Side-chain requirements of a nanobody modelled against a ribosome-associated protein

The surface covered by the nanobody comprised strands near both ends of the target, a ribosome-associated protein from the Terrabacteria group, and one side of a neighbouring helix. All structures and changes in binding described here were computed, not measured.

Target sequence: MHDVVVTGPLPLGAFLKLTGVAATGGQAKVIVQSGAVSVNGATETRRGRTLGIGDVVRVGTREYRVWSSPD

Starting nanobody: EVQLVESGGGLVQPGGSLTLSCAASGFTFSKKPIAWYRQAPGKKRELVAGIYNSELIRYMDSVKGRFTISRDNAKNSVYLQMNSLRAEDTAVYYCATPRDRPAVILGDEASYDLWGQGTLVTVSS

Backbone model:
Amino acid sequence: MHDVVVTGPLPLGAFLKLTGVAATGGQAKVIVQSGAVSVNGATETRRGRTLGIGDVVRVGTREYRVWSSPD
Amino acid sequence: EVQLVESGGGLVQPGGSLTLSCAASGFTFSKKPIAWYRQAPGKKRELVAGIYNSELIRYMDSVKGRFTISRDNAKNSVYLQMNSLRAEDTAVYYCATPRDRPAVILGDEASYDLWGQGTLVTVSS
Repeated sequence: MHDVVVTGPLPLGAFLKLTGVAATGGQAKVIVQSGAVSVNGATETRRGRTLGIGDVVRVGTREYRVWSSPD
Repeated sequence: EVQLVESGGGLVQPGGSLTLSCAASGFTFSKKPIAWYRQAPGKKRELVAGIYNSELIRYMDSVKGRFTISRDNAKNSVYLQMNSLRAEDTAVYYCATPRDRPAVILGDEASYDLWGQGTLVTVSS
């Protein structure tokens, strides 16, 4: 489990680039649309899905928990 | 000028204690994760402890139970209380925080782009 602190709205595609799961936006698109990513246990195919506090993103063996500042 | 300044390092005997401080100037810590890293001569820099808030605090295994990270937002500072010090704890200790990042992985060194100059801790008889 990796803890990720976000400071503003973060789409799933951007998250995958920031964590290094995807090297490019095109790679992030392929990964998400192939069904390889789940958010809170449900497959997510939209790379524009905005991640929020308490969301758990899983890709392969990697699992990420999202934390955010209330401000 | 935005900067982090570490202090509190020194020479101490095994079993001793030190408190390291990290003060921010030119910006406010209050909404940022902060980490302490250390680097011994000839070794890679390694995470010692990280803090975001009271619910998200992480320690490396070798320091759990001996070191405590805390923050004082009113003083714009973060502290590392080091107890039961061992020779293996000898290193330069750095505090670090993200500056302009939309997301930060707490334990990932690449997430931290603002670093202090370091404070030396020497544990020796």

Residues were numbered sequentially along each chain, without an antibody scheme, and belong to the nanobody unless assigned to the target. Initially, CDR3 ran alongside the target's first strand, pairing backbone to backbone with its Asp3, Val5 and Thr7 and reaching its helix at Leu18 and Thr19. CDR2 covered target Trp67, and CDR1 approached the target's C-terminus. Each variant was made from and compared with the baseline, the best design up to that point.

1. A103R replaced a CDR3 alanine that rested against target Val6. The variant came out behind in the prediction and was discarded. It could not be placed reliably on the target, possibly because a long, charged side chain suited this nonpolar site poorly.

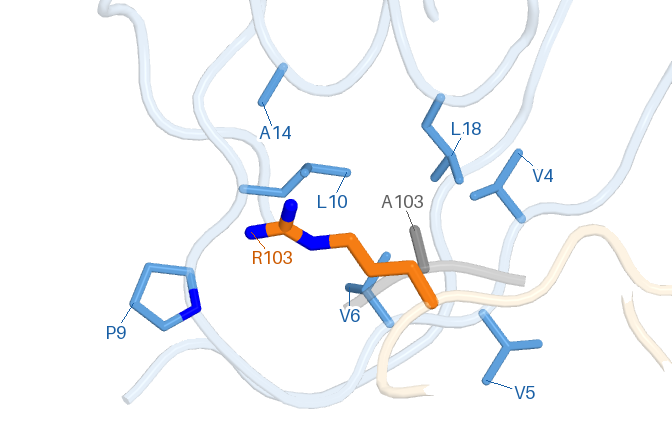
A103R near target Val4, Val6, Leu10 and Leu18, with the old side chain gray, the new one orange and target residues blue. The close-ups each come from a single predicted structure, whose polar contacts are dashed; only those that persist from model to model count as bonds in the text.

2. P33I altered the CDR1 proline touching target Val5, while R101Y and L106E altered CDR3 residues whose backbones bonded to target Thr7 and Asp3, respectively. Predicted affinity decreased, and the starting design remained the baseline. No dependable complex emerged. Repulsion between Glu106 and target Asp3 was plausible, although that edit was not tested alone.

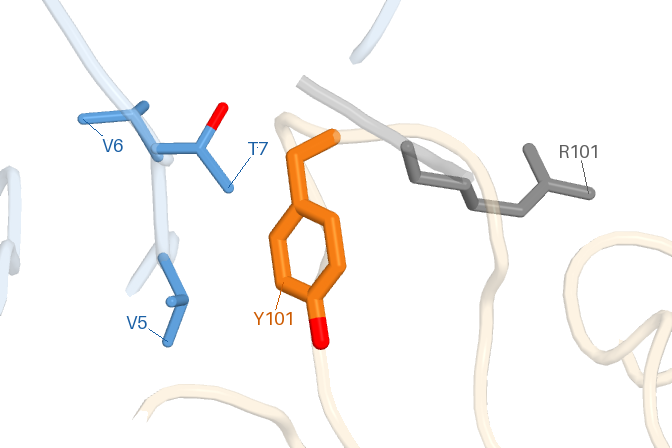
R101Y beside target Val5, Val6 and Thr7.

3. L56T, R101K and P102D were combined. Leu56 in CDR2 had lain against target Asp3 and Trp67, Arg101 and Pro102 had hydrogen-bonded to target Thr7, and the proline had also touched target Leu18. The variant fell far behind in the prediction and was dropped. Its placement was uncertain, but exchanging nonpolar contact residues for polar ones may have made burial more costly.

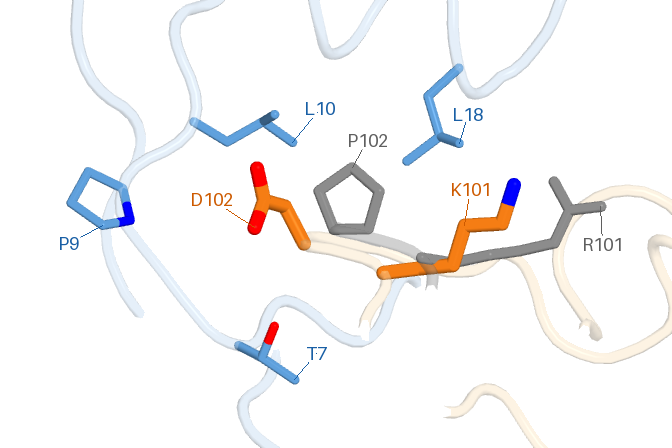
P102D and R101K with target Thr7, Pro9, Leu10 and Leu18.

4. A103V added two methyl groups to the alanine adjoining target Val6. Predicted affinity increased, and this variant became the baseline. Val103 now met target Leu18, suggesting that a compact hydrophobic branch filled space between strand and helix that alanine left open and arginine could not suitably occupy.

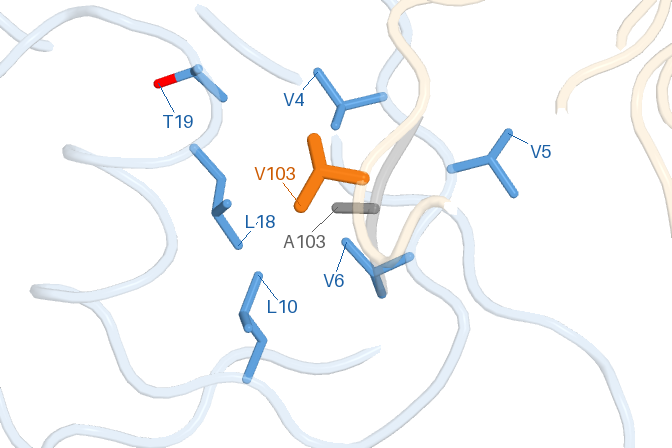
A103V among target Val4, Val6, Leu10, Leu18 and Thr19.

5. I34M changed a CDR1 residue that had no persistent contact with the target. Predicted affinity was essentially unchanged, so Ile34 stayed. Methionine also failed to engage the target, which probably explained the neutral result.

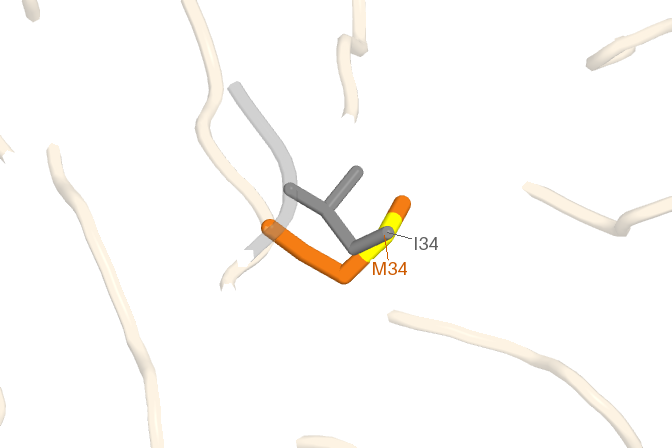
I34M, with no target residue close enough to be drawn.

6. R101Y, V104M and I105H all lay in CDR3, where Arg101 grazed target Thr7, Val104 paired with the backbone of target Val5, and Ile105 leaned on target Val4 and Thr19. Predicted affinity decreased sharply, and the baseline stood. No binding arrangement was well defined. Losing two β-branched residues, which favor extended backbones, may have undermined the strand pairing.

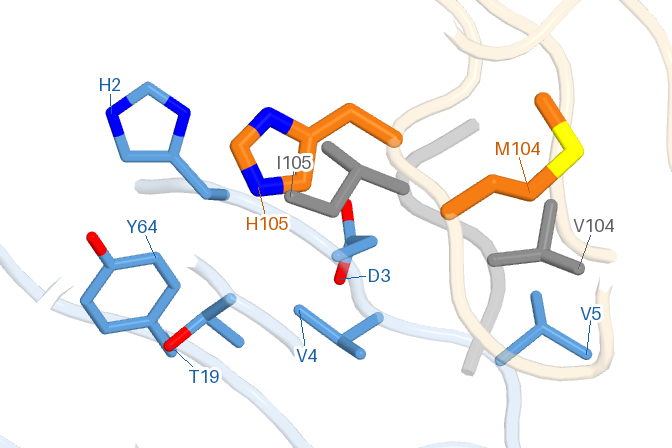
V104M and I105H near target Asp3, Val4, Val5 and Thr19.

7. L56S shortened the CDR2 leucine that contacted target Asp3 and Trp67. This single edit left the variant far behind in the prediction and was not kept. The model gave no trustworthy placement. A small, polar serine presumably could not replace leucine's hydrophobic cover over the tryptophan ring.

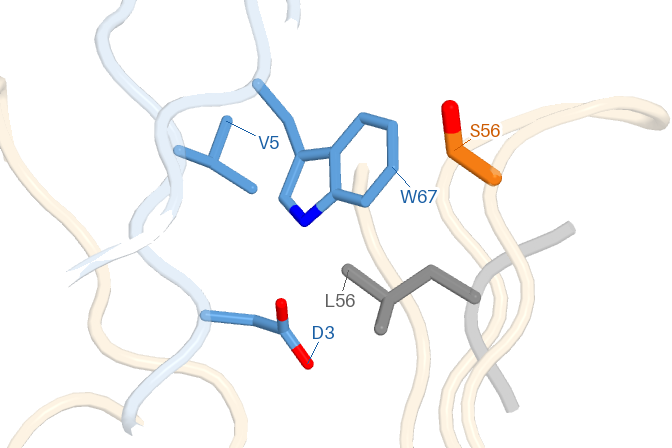
L56S beside target Asp3, Val5 and Trp67.

8. Y52L, P102I and L106I were introduced together. Tyr52 in CDR2 had contacted target Val5, Trp67 and Ser68 and hydrogen-bonded to target Ser68 and Ser69. Pro102 had engaged target Thr7 and Leu18, and Leu106 the backbone of target Asp3. The variant came out ahead in the prediction, and all three edits were carried forward. Leu52 retained only the contact with target Val5, while Ile102 preserved the proline's contacts. Ile106 kept its backbone bond and added packing against target Asp3 and Val5. A closer fit along the strand may have outweighed the lost hydrogen bonds, but no individual edit could be credited.

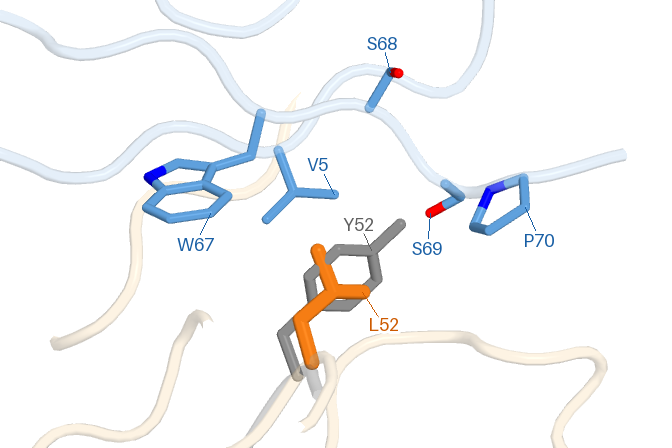
Y52L with target Val5, Trp67, Ser68 and Ser69.

9. L52N, I102V and I106R changed the same positions, where Leu52 touched target Val5, Ile102 met target Thr7 and Leu18, and Ile106 lay along target Asp3 and Val5. A large decrease in predicted affinity followed, leaving the baseline in place. The new contacts could not be established, though polar asparagine and charged arginine were probably poor neighbours for target Val5.

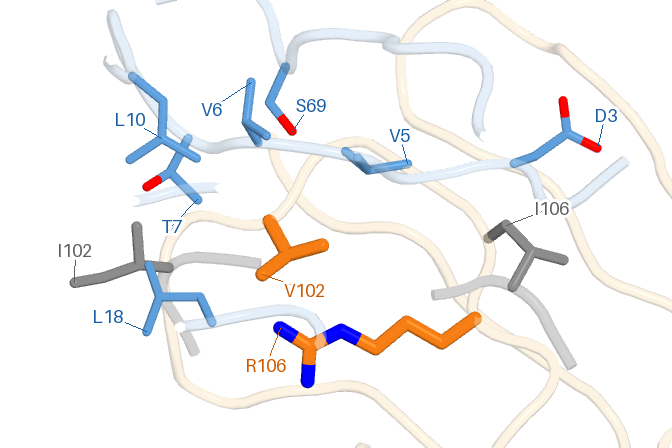
I102V and I106R, laid onto the earlier design's pose, near target Asp3, Val5, Thr7 and Leu18.

10. P33N, V103I and V104W replaced, respectively, a proline brushing target Ser69, a valine against target Leu18 and a valine backbone-paired with target Val5. The combination came out far behind in the prediction and was set aside. Asn33 made no lasting contact, Ile103 reached target Val4, Val6, Phe15 and Leu18, and Trp104 kept the pairing while covering target Val5 and Thr7. Ile102 gained a hydrogen bond to target Thr7 but lost touch with target Leu18. The broader contacts did not explain the decline, which might have reflected crowding or the loss of proline's rigidity.

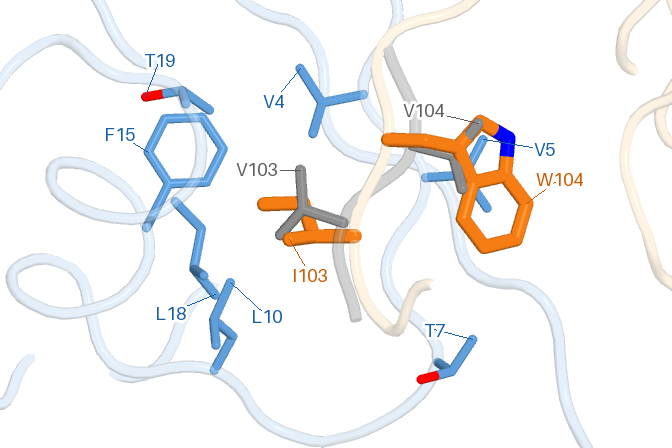
V103I and V104W among target Val4, Val5, Thr7, Phe15 and Leu18.

11. I34M was tested on the newer baseline, in which Ile34 still lacked a stable target partner. The two designs came out about level in the prediction, and the edit was not adopted. Met34 again appeared to contribute nothing directly to the interface.

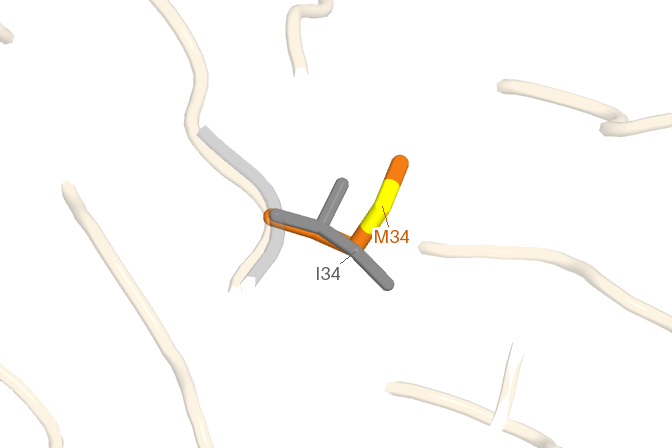
I34M in the newer baseline, with no target residue within drawing range.

12. K31E, P33S and R58L spanned CDR1 and CDR2. Lys31 had rested on target Pro70, Pro33 had skimmed target Ser69, and Arg58 had formed a salt bridge with target Asp3. Predicted affinity decreased greatly, and none of the edits was retained. The complex was poorly defined. Removing the salt bridge and placing glutamate near target Asp71 could both have contributed.

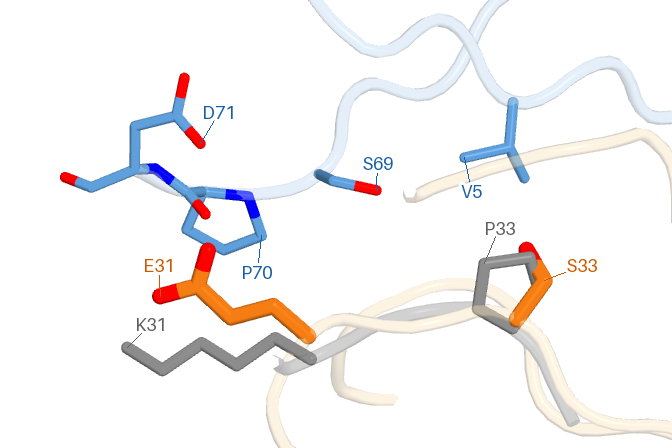
K31E and P33S, laid onto the earlier design's pose, with target Val5, Ser69, Pro70 and Asp71.

13. L52Y and I106L restored starting residues at positions touching target Val5 and, for Ile106, target Asp3, while I102F enlarged the residue at target Thr7 and Leu18. The variant finished far behind in the prediction and was discarded. It had no reliable placement, although it differed from variant 4 only at position 102. That comparison suggested that phenylalanine was too bulky there.

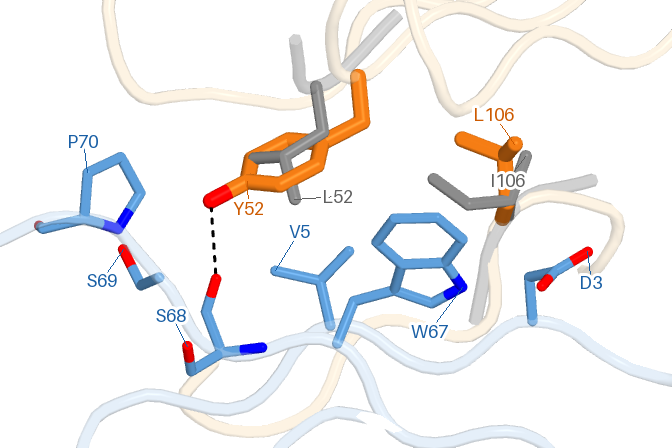
L52Y and I106L near target Asp3, Val5, Trp67 and Ser69.

14. L56I moved the branch point of the side chain lying against target Asp3 and Trp67. Predicted affinity decreased, so leucine was kept. Ile56 touched the same partners, but neighbouring Glu55 lost its contact with target Trp67. Shape therefore seemed to matter here in addition to hydrophobicity.

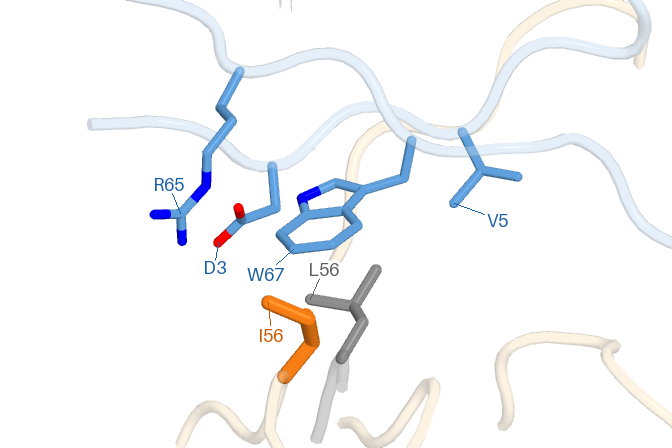
L56I with target Asp3, Val5, Arg65 and Trp67.

15. T28A in CDR1 accompanied R99G and G107D in CDR3, all at positions without consistent target contacts. Predicted affinity increased, and the three edits entered the baseline. Asp107 lay against target His2 and hydrogen-bonded to it, whereas Ala28 and Gly99 remained unengaged. A carboxylate is a suitable partner for histidine and may have extended the interface, but effects of the other edits on loop shape could not be excluded.

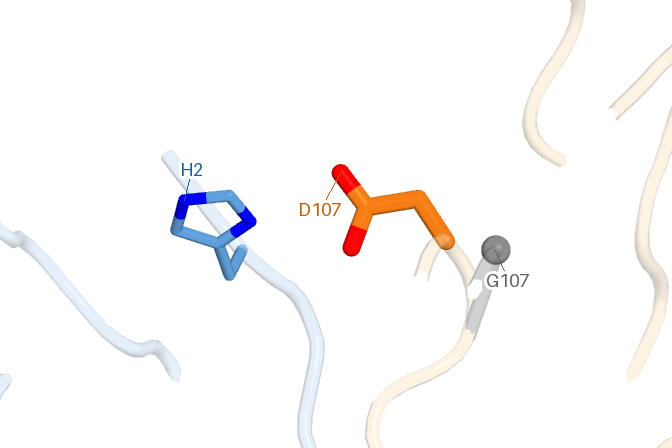
G107D beside target His2.

16. K31Y, L56F and V104W introduced aromatic rings into all three CDRs. Lys31 had contacted target Ser69 and Pro70, Leu56 target Asp3 and Trp67, and Val104 the backbone of target Val5. The prediction put this variant far behind, and the baseline held. No credible arrangement was obtained, perhaps because the rings crowded the interface. Trp104 had also featured in variant 10, but its own effect was never isolated.

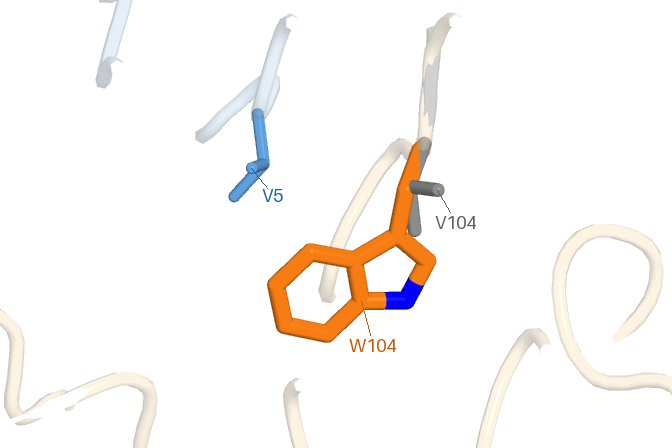
V104W next to target Val5.

17. V103A, I106L and D107G returned three CDR3 positions to their starting residues. Val103 had touched target Leu18, Ile106 target Asp3 and Val5, and Asp107 target His2. Predicted affinity decreased steeply, and the reversions were rejected. Ala103 only grazed its surroundings, Leu106 kept just its backbone bond, Gly107 made no steady contact, and Ile105 parted from target Val4. The result suggested that strand pairing needed support from well-fitted side chains.

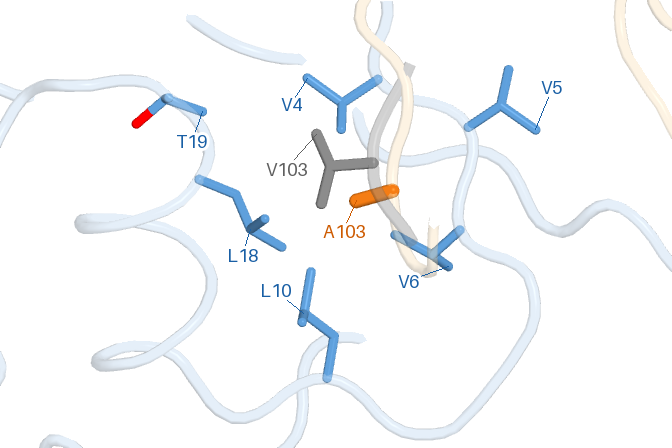
V103A among target Val4, Val5, Val6, Leu10 and Leu18.

The best design overall was variant 15, which carried T28A, Y52L, R99G, P102I, A103V, L106I and G107D. It came out far ahead of the starting nanobody in the prediction, with moderate confidence in the modelled interface.

Final nanobody: EVQLVESGGGLVQPGGSLTLSCAASGFAFSKKPIAWYRQAPGKKRELVAGILNSELIRYMDSVKGRFTISRDNAKNSVYLQMNSLRAEDTAVYYCATPGDRIVVIIDDEASYDLWGQGTLVTVSS

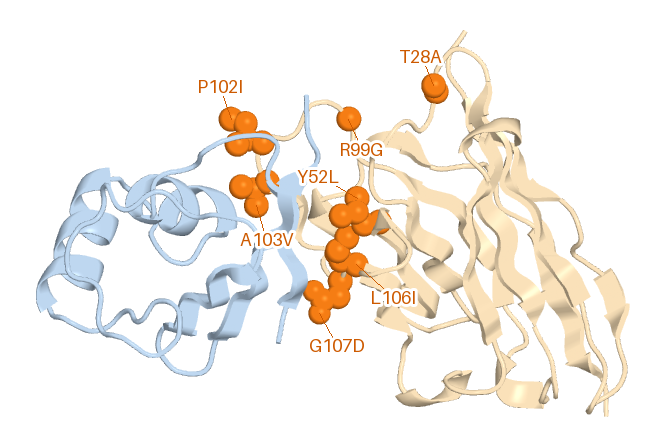
The whole final complex, with the target pale blue, the nanobody pale orange and side chains that differ from the start as orange spheres.

Taken together, the predictions favored a CDR3 that paired with the target's first strand through the backbones of Ile102, Val104 and Ile106 and carried β-branched, hydrophobic side chains from position 102 to 106. Ile102 and Val103 met target Leu18, Ile105 met target Val4 and Thr19, and Ile106 joined Leu52 over target Val5. Target Trp67 was best served by leucine at position 56, with Glu55 alongside. At the margins, the favored design placed Arg58 against target Asp3, Asp107 against target His2 and Lys31 by the target's C-terminus. Single edits supported Val103 and Leu56 most directly, and argued against arginine at 103 and serine or isoleucine at 56. With less certainty, because the edits came in groups, the predictions also disfavored large aromatics at 56, 102 and 104, charged residues at 102 and 106, and removal of the positive charges at 31 and 58.